Student: The target is mouse oocyte-expressed protein homolog: MASHTADADAKPDSDSQKLLNVLPVSLRLRTRPWWFPIQEVSNPLVLYMEAWVAERVIGTDQAEISEIEWMCQALLTVDSVNSGNLAEITIFGQPSAQTRMKNILLNMAAWHKENELQRAVKVKEVEEFLKIRASSILSKLSKKGLKLAGFPLPLEGRETQMES

The starting nanobody is: DVQLVESGGGLVQPGGSLRLSCAASGFTFSLYIMGWFRQAPGKEREFIGSIRWDGSTTFYAVSEKGRFTISRDNSKNTLYLQMNSLRPEDTAVYYCAADDPRNRNNVPAYWGQGTLVTVSS

This is the structural model for those sequences.
């Protein structure tokens, strides 16, 4: 077709127009790799995870997406939803490829969540140890009559609440 | 430098078969996705199919399923297109294409010069 213009009508380029009509989330078509045919993008699978979990799974700036797509023979897109609290992950491909990618992503998500929980517990234990040590140092300096120029005063009461 | 050189084009009768080859150099062939495109006179270049770097998965345009087979031989740095049951509508310049699989390009980074296939009685 020598001259085709994207007017408001839906008739001209049937493959592009059909794909755009099937994908309600804008611009996903424009990031489709050339090697993945348009016919494989029907009936996508959608899943959600917390935004921080998605960042761990797909990497900073979505750096791991291409490798995950190649491993699973499927495409994925990630959109920020719910004011940035959730990631909407849309998976394109044959049903078996969609299932494979979904399972991999959910397993990675569970692994990162468990590791973050364990990390948070350890950090809290270290923070409590450091608070006890800092209070002891400040108590010793106070008994010697020294003032800590530029240091904040101890937070009394909060540390005693932990022992209860 | 990256080079992709197609060969095997020519004149063939309707219903015939033809095998195209694409010799690749200038990159690590076994790490790249490869594909075939074609461009008929007066038409835009269209996707035929692609093949994963290890040959384990191919994707085809729907209209080409069952007549065309893409394969690769990583030991020879060569991509192939087997075309069967050829029709006059298959007359086109056929192009080899390549890209790093981790890129999200919507157009291949590298192209061959093309080989002409003419299907005519």
């Amino acid at each position: 077709m020598a001259s085709h213009t994207a007017d408001a009508d839906a008739k001209p380029d049937s493959d592009s127009q059909k794909l755009l009509n099937v994908l309600p989330v804008s611009l996903r078509l424009r990031t489709r790799p050339w090697w993945f045919p348009i016919q494989e993008v029907s009936n996508p699978l959608v899943l959600y995870m917390e935004a921080w979990v998605a960042e761990r799974v797909i990497g900073t700036d979505q750096a791991e997406i291409s490798e995950i797509e190649w491993m699973c023979q499927a495409l994925l897109t990630v959109d920020s939803v719910n004011s940035g609290n959730l990631a909407e992950i849309t998976i394109f491909g044959q049903p078996s490829a969609q299932t494979r990618m979904k399972n991999i992503l959910l397993n990675m998500a569970a692994w990162h969540k468990e590791n973050e929980l364990q990390r948070a517990v350890k950090v809290k234990e270290v923070e409590e140890f450091l608070k006890i040590r800092a209070s002891s140092i400040l108590s010793k300096l106070s008994k010697k009559g020294l003032k800590l120029a530029g240091f904040p005063l101890p937070l009394e009461g909060r540390e005693t609440q932990m022992e209860s | 430098d990256v080079q992709l050189v197609e060969s095997g084009g020519g004149l063939v009768q309707p219903g015939g078969s033809l095998r195209l080859s694409c010799a690749a150099s200038g990159f690590t062939f076994s790490l790249y996705i490869m594909g075939w495109f074609r461009q008929a006179p007066g038409k835009e270049r269209e996707f035929i199919g692609s093949i994963r770097w290890d040959g384990s998965t191919t994707f085809y345009a729907v209209s080409e399923k069952g007549r065309f087979t893409i394969s690769r031989d990583n030991s020879k740095n060569t991509l192939y297109l087997q075309m069967n049951s050829l029709r006059p509508e298959d007359t086109a310049v056929y192009y080899c294409a390549a890209d790093d699989p981790r890129n999200r390009n919507n157009v291949p980074a590298y192209w061959g010069q093309g080989t002409l296939v003419t299907v005519s009685s």

All structures and binding effects here are computed predictions, not measurements.

Binder Asn105, numbered sequentially, makes a backbone-to-backbone hydrogen bond with target Trp34. Does N105S retain, exceed or fall short of the starting design's predicted binding?

Tutor: It retains it, and the start remains the working design. Serine keeps the bond, presumably because no side chain takes part.

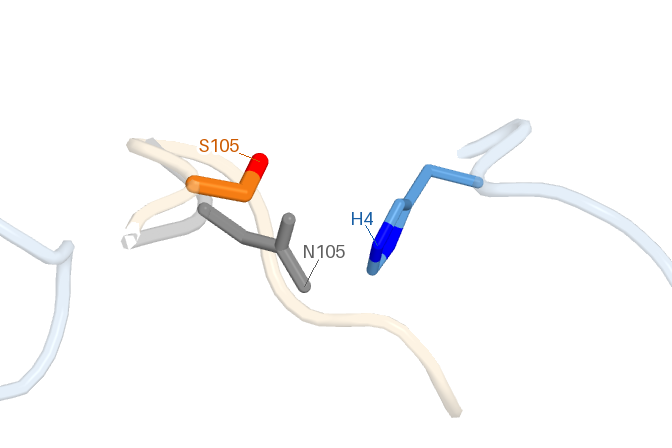
N105S near target His4, with the old side chain gray, the new one orange and target residues blue. Here and below, any dashes link polar atoms that lie close in one sampled model; the discussion ignores those that don't recur across predictions.

Student: Binder Ile33 rests against target Trp34 and Trp35, while binder Arg102 bonds to target Ser66 and salt-bridges Glu67. Is I33E/R102Y a stronger binder?

Tutor: No, it is predicted to be equivalent and is not kept. Its placement is uncertain, so contacts cannot explain why.

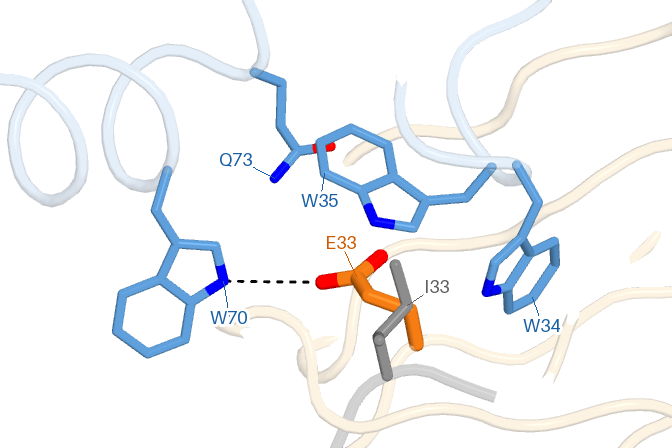
I33E with target Trp34, Trp35, Trp70 and Gln73.

Student: Binder Ser50 hydrogen-bonds to target Trp35's backbone, and binder Trp53 touches target Trp70. What does S50M/W53L do to binding?

Tutor: It leaves predicted binding about unchanged and is set aside. The binder shifts, with both residues touching the same partners but the hydrogen bond gone. New contacts with target Thr5 may compensate.

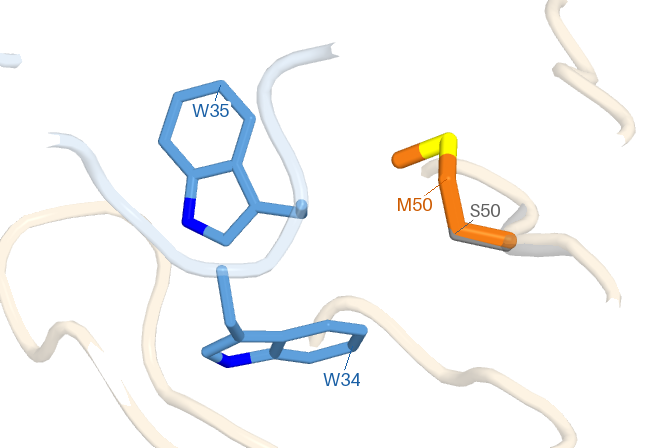
S50M with target Trp34 and Trp35.

Student: Binder Val107 grazes target Trp34, and binder Pro108 lies against it. What does V107D/P108F do to affinity?

Tutor: It reduces predicted affinity, so the start stays. No reliable pose emerges. Either charge or bulk beside that tryptophan could be responsible.

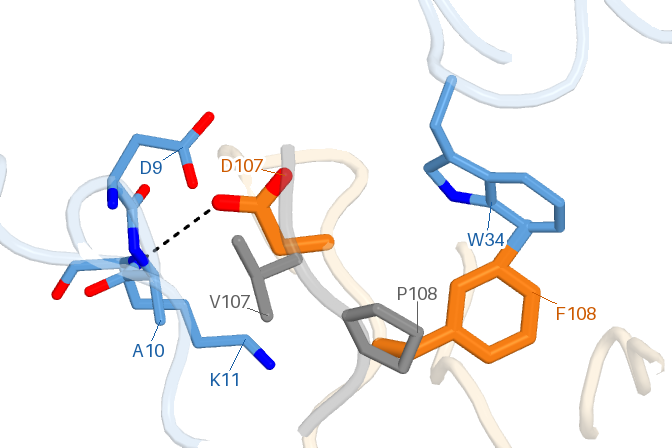
V107D/P108F with target Asp9, Ala10, Lys11 and Trp34.

Student: Binder Asp99, in CDR3, touches and hydrogen-bonds to target Trp34. Is the D99E variant stronger or weaker?

Tutor: Stronger, by prediction, and it becomes the working design. Glutamate keeps both interactions and also touches target Trp35. Its extra methylene probably gives better reach with the same charge.

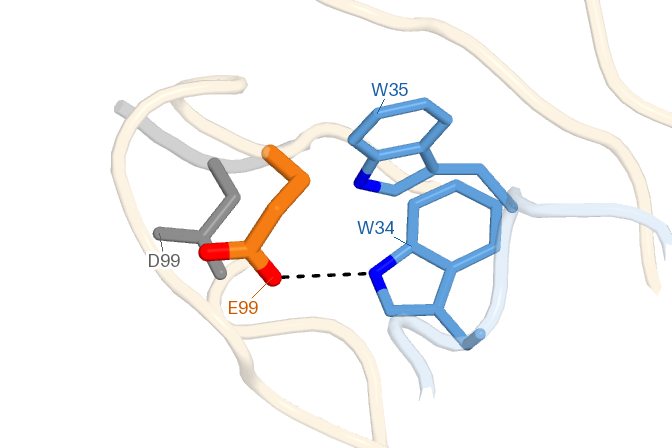
D99E with target Trp34 and Trp35.

Student: Binder Glu99 now meets both tryptophans, and binder Arg102 contacts target Ser66. How does E99W/R102Y compare with the working design?

Tutor: Its predicted binding falls far short, with no dependable pose, so Glu99 stays. Tryptophan may be too bulky for that polar contact, though neither mutation is tested alone.

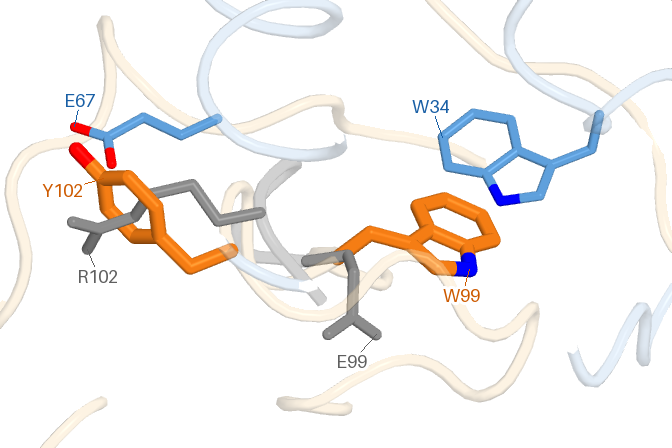
E99W/R102Y with target Trp34 and Glu67.

Student: Binder Ser56 and Ala97 only brush target Gln73 and Trp34, respectively. Does S56L/A97F bind more strongly?

Tutor: No, it is predicted to be far weaker and is dropped. Its placement is unresolved, but one or both positions may lack room for a large hydrophobic group.

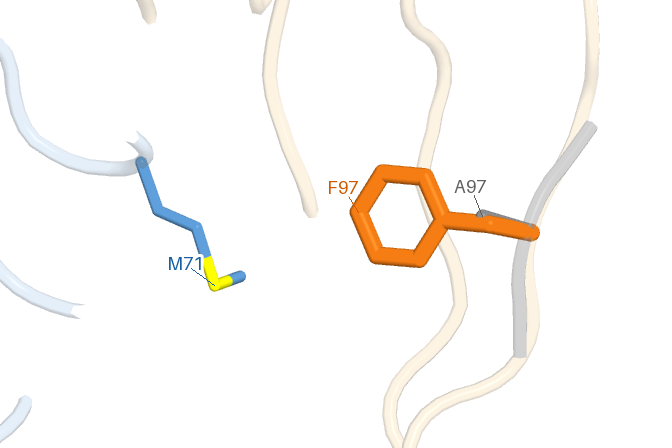
A97F with target Met71.

Student: Binder Asn105 still bonds through its backbone to target Trp34. Explain what N105V does.

Tutor: It impairs predicted binding, so asparagine stays. The bond survives, but binder Ile33 loses target Trp34 and binder Asn106 loses target Thr31. Since serine is tolerated, valine's branched, nonpolar side chain may unsettle the loop.

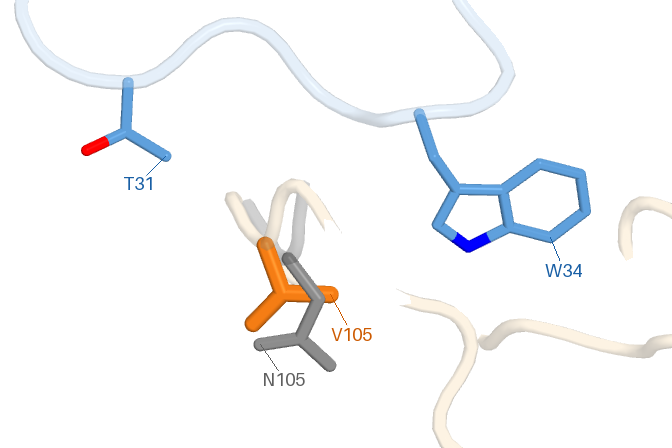
N105V with target Thr31 and Trp34.

Student: Binder Pro101, in CDR3, sits against Trp70 on a target helix. What happens to affinity with P101Y?

Tutor: Predicted affinity rises greatly, and this becomes the working design. Tyrosine lies against target Ala63, and its backbone hydrogen-bonds to target Ser66. The binder shifts, bringing its Ile33 onto target Trp70 and its Phe47 onto target Trp35 and Pro37, although its Glu99 leaves Trp35. Replacing proline frees a backbone NH and relaxes the loop, which may improve the fit to the helix.

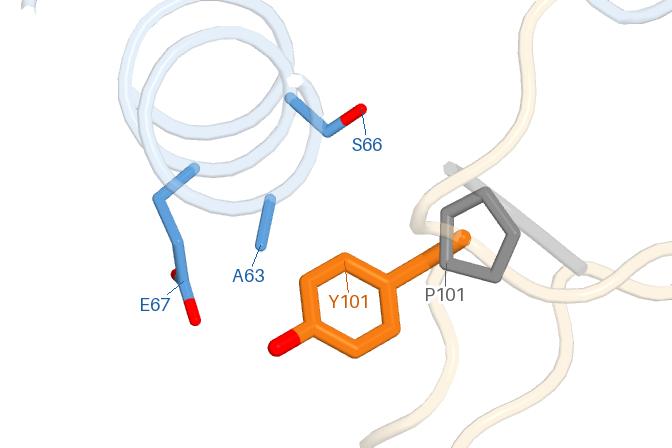
P101Y with target Ala63, Ser66 and Glu67.

Student: Binder Ile33, in CDR1, now touches target Trp34, Trp35 and Trp70. Which describes I33L, stronger or weaker?

Tutor: Weaker in the prediction, so isoleucine stays. Leucine meets the same three rings, so the contacts do not explain the loss. Isoleucine's branching may simply fit better.

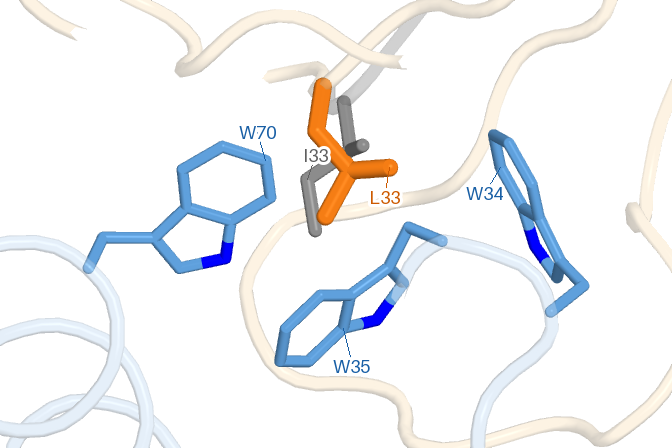
I33L with target Trp34, Trp35 and Trp70.

Student: Binder Thr58 skims target Gln73, and binder Val107 skims target Trp34. Does T58A/V107I match, exceed or trail the working design?

Tutor: It exceeds it in predicted binding, and both mutations carry forward. Both residues remain peripheral, but binder Thr57 gains a hydrogen bond to target Gln73. That may help, though neither mutation can be credited alone.

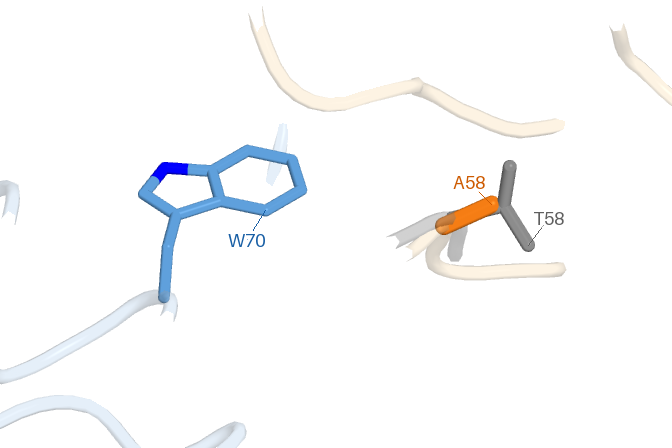
T58A with target Trp70.

Student: Binder Ala58 lightly touches target Trp70 and Gln73. Is A58Q a stronger binder?

Tutor: No, it is modelled as equivalent, and alanine stays. Glutamine only grazes Gln73. Binder Thr57 loses its bond while binder Tyr60 gains one to target Gln39, possibly an even trade.

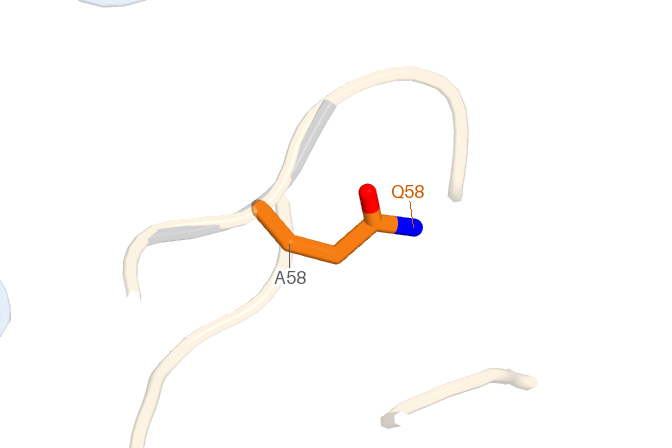
A58Q, with no target residue close enough to draw.

Student: Binder Tyr101 contacts target Ala63 and Ser66, while binder Asn103 just reaches target Gln62. What does Y101P/N103S do to binding?

Tutor: It severely impairs predicted binding and is discarded. Proline returns to target Trp70, the pose shifts, and binder Ile33 and Phe47 lose their added contacts. This mirrors P101Y, making proline the likely cause, though serine may contribute.

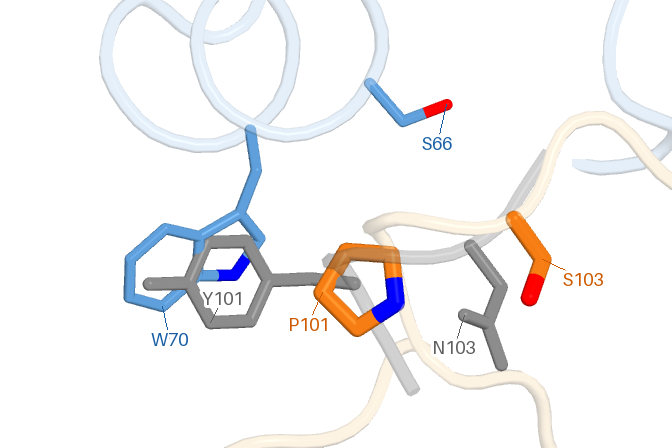
Y101P/N103S with target Ser66 and Trp70.

Student: Binder Trp53, in CDR2, covers target Ser66, Glu67 and Trp70. How does W53K affect affinity?

Tutor: It sharply reduces predicted affinity, so tryptophan stays. No trustworthy pose emerges. Lysine could in principle pair with Glu67, but probably cannot replace the hydrophobic surface, which leucine may partly supply in S50M/W53L.

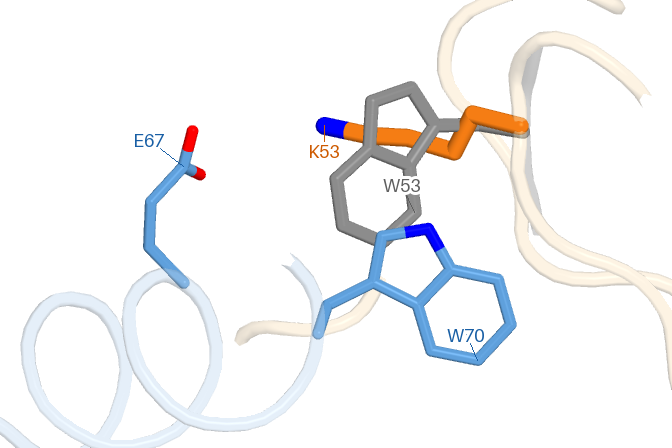
W53K with target Glu67 and Trp70.

Student: Binder Arg104 touches target Pro33 and Gln62 and salt-bridges Glu69. Is R104I stronger or weaker?

Tutor: It is predicted to be weaker, so arginine stays. Isoleucine touches target Thr31 and Gln62 but cannot pair with Glu69, which likely accounts for the loss.

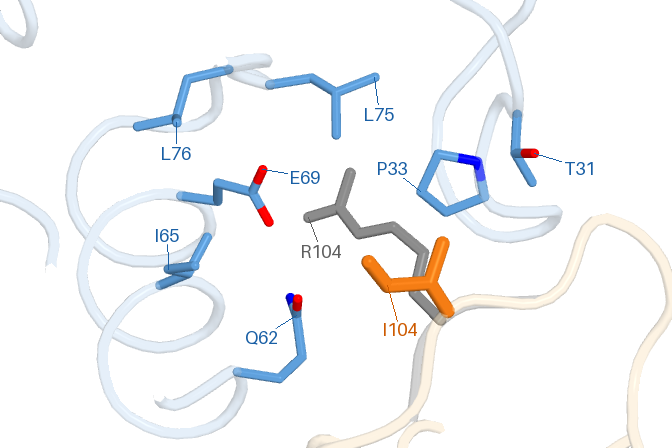
R104I with target Thr31, Pro33, Gln62, Ile65 and Glu69.

Student: Binder Glu99 still touches and hydrogen-bonds to target Trp34. Does E99Q retain, exceed or fall short of the working design's binding?

Tutor: It is predicted to retain it, and glutamate stays. Glutamine keeps both interactions, suggesting that length and hydrogen bonding matter more here than charge.

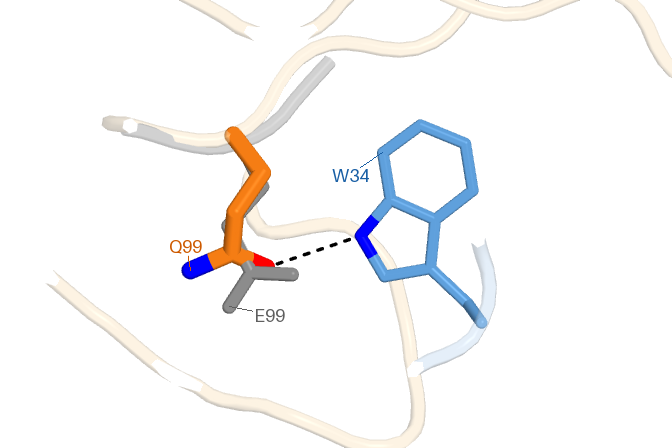
E99Q with target Trp34.

Student: Which design is best overall?

Tutor: T58A/D99E/P101Y/V107I, predicted to bind far better than the start, with a confidently modelled interface: DVQLVESGGGLVQPGGSLRLSCAASGFTFSLYIMGWFRQAPGKEREFIGSIRWDGSTAFYAVSEKGRFTISRDNSKNTLYLQMNSLRPEDTAVYYCAAEDYRNRNNIPAYWGQGTLVTVSS

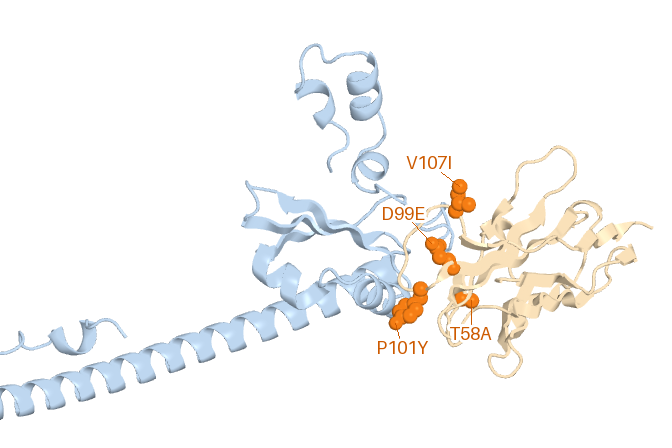
The final complex, with the target pale blue, the binder pale orange and the changed side chains as orange spheres.

Student: What does this target want from a binder?

Tutor: The predictions favor hydrophobic cover for the target loop from Trp34 to Pro37, supplied by binder Ile33, Phe37, Phe47, Phe59 and Pro108. Hydrogen bonds to that loop come from binder Ser50, the backbone at 105, and glutamate or glutamine at 99.

Along the target helix, they favor binder tyrosine over proline at 101, a broad hydrophobic side chain at 53, and arginine at 104 facing target Glu69. At the edge, binder Ala58 and Ile107 are favored as a pair.

They disfavor leucine at binder position 33, lysine at 53, isoleucine at 104 and valine at 105. Large aromatics at 97, 99 or 108, beside target Trp34, also look risky, though that evidence comes only from paired mutations.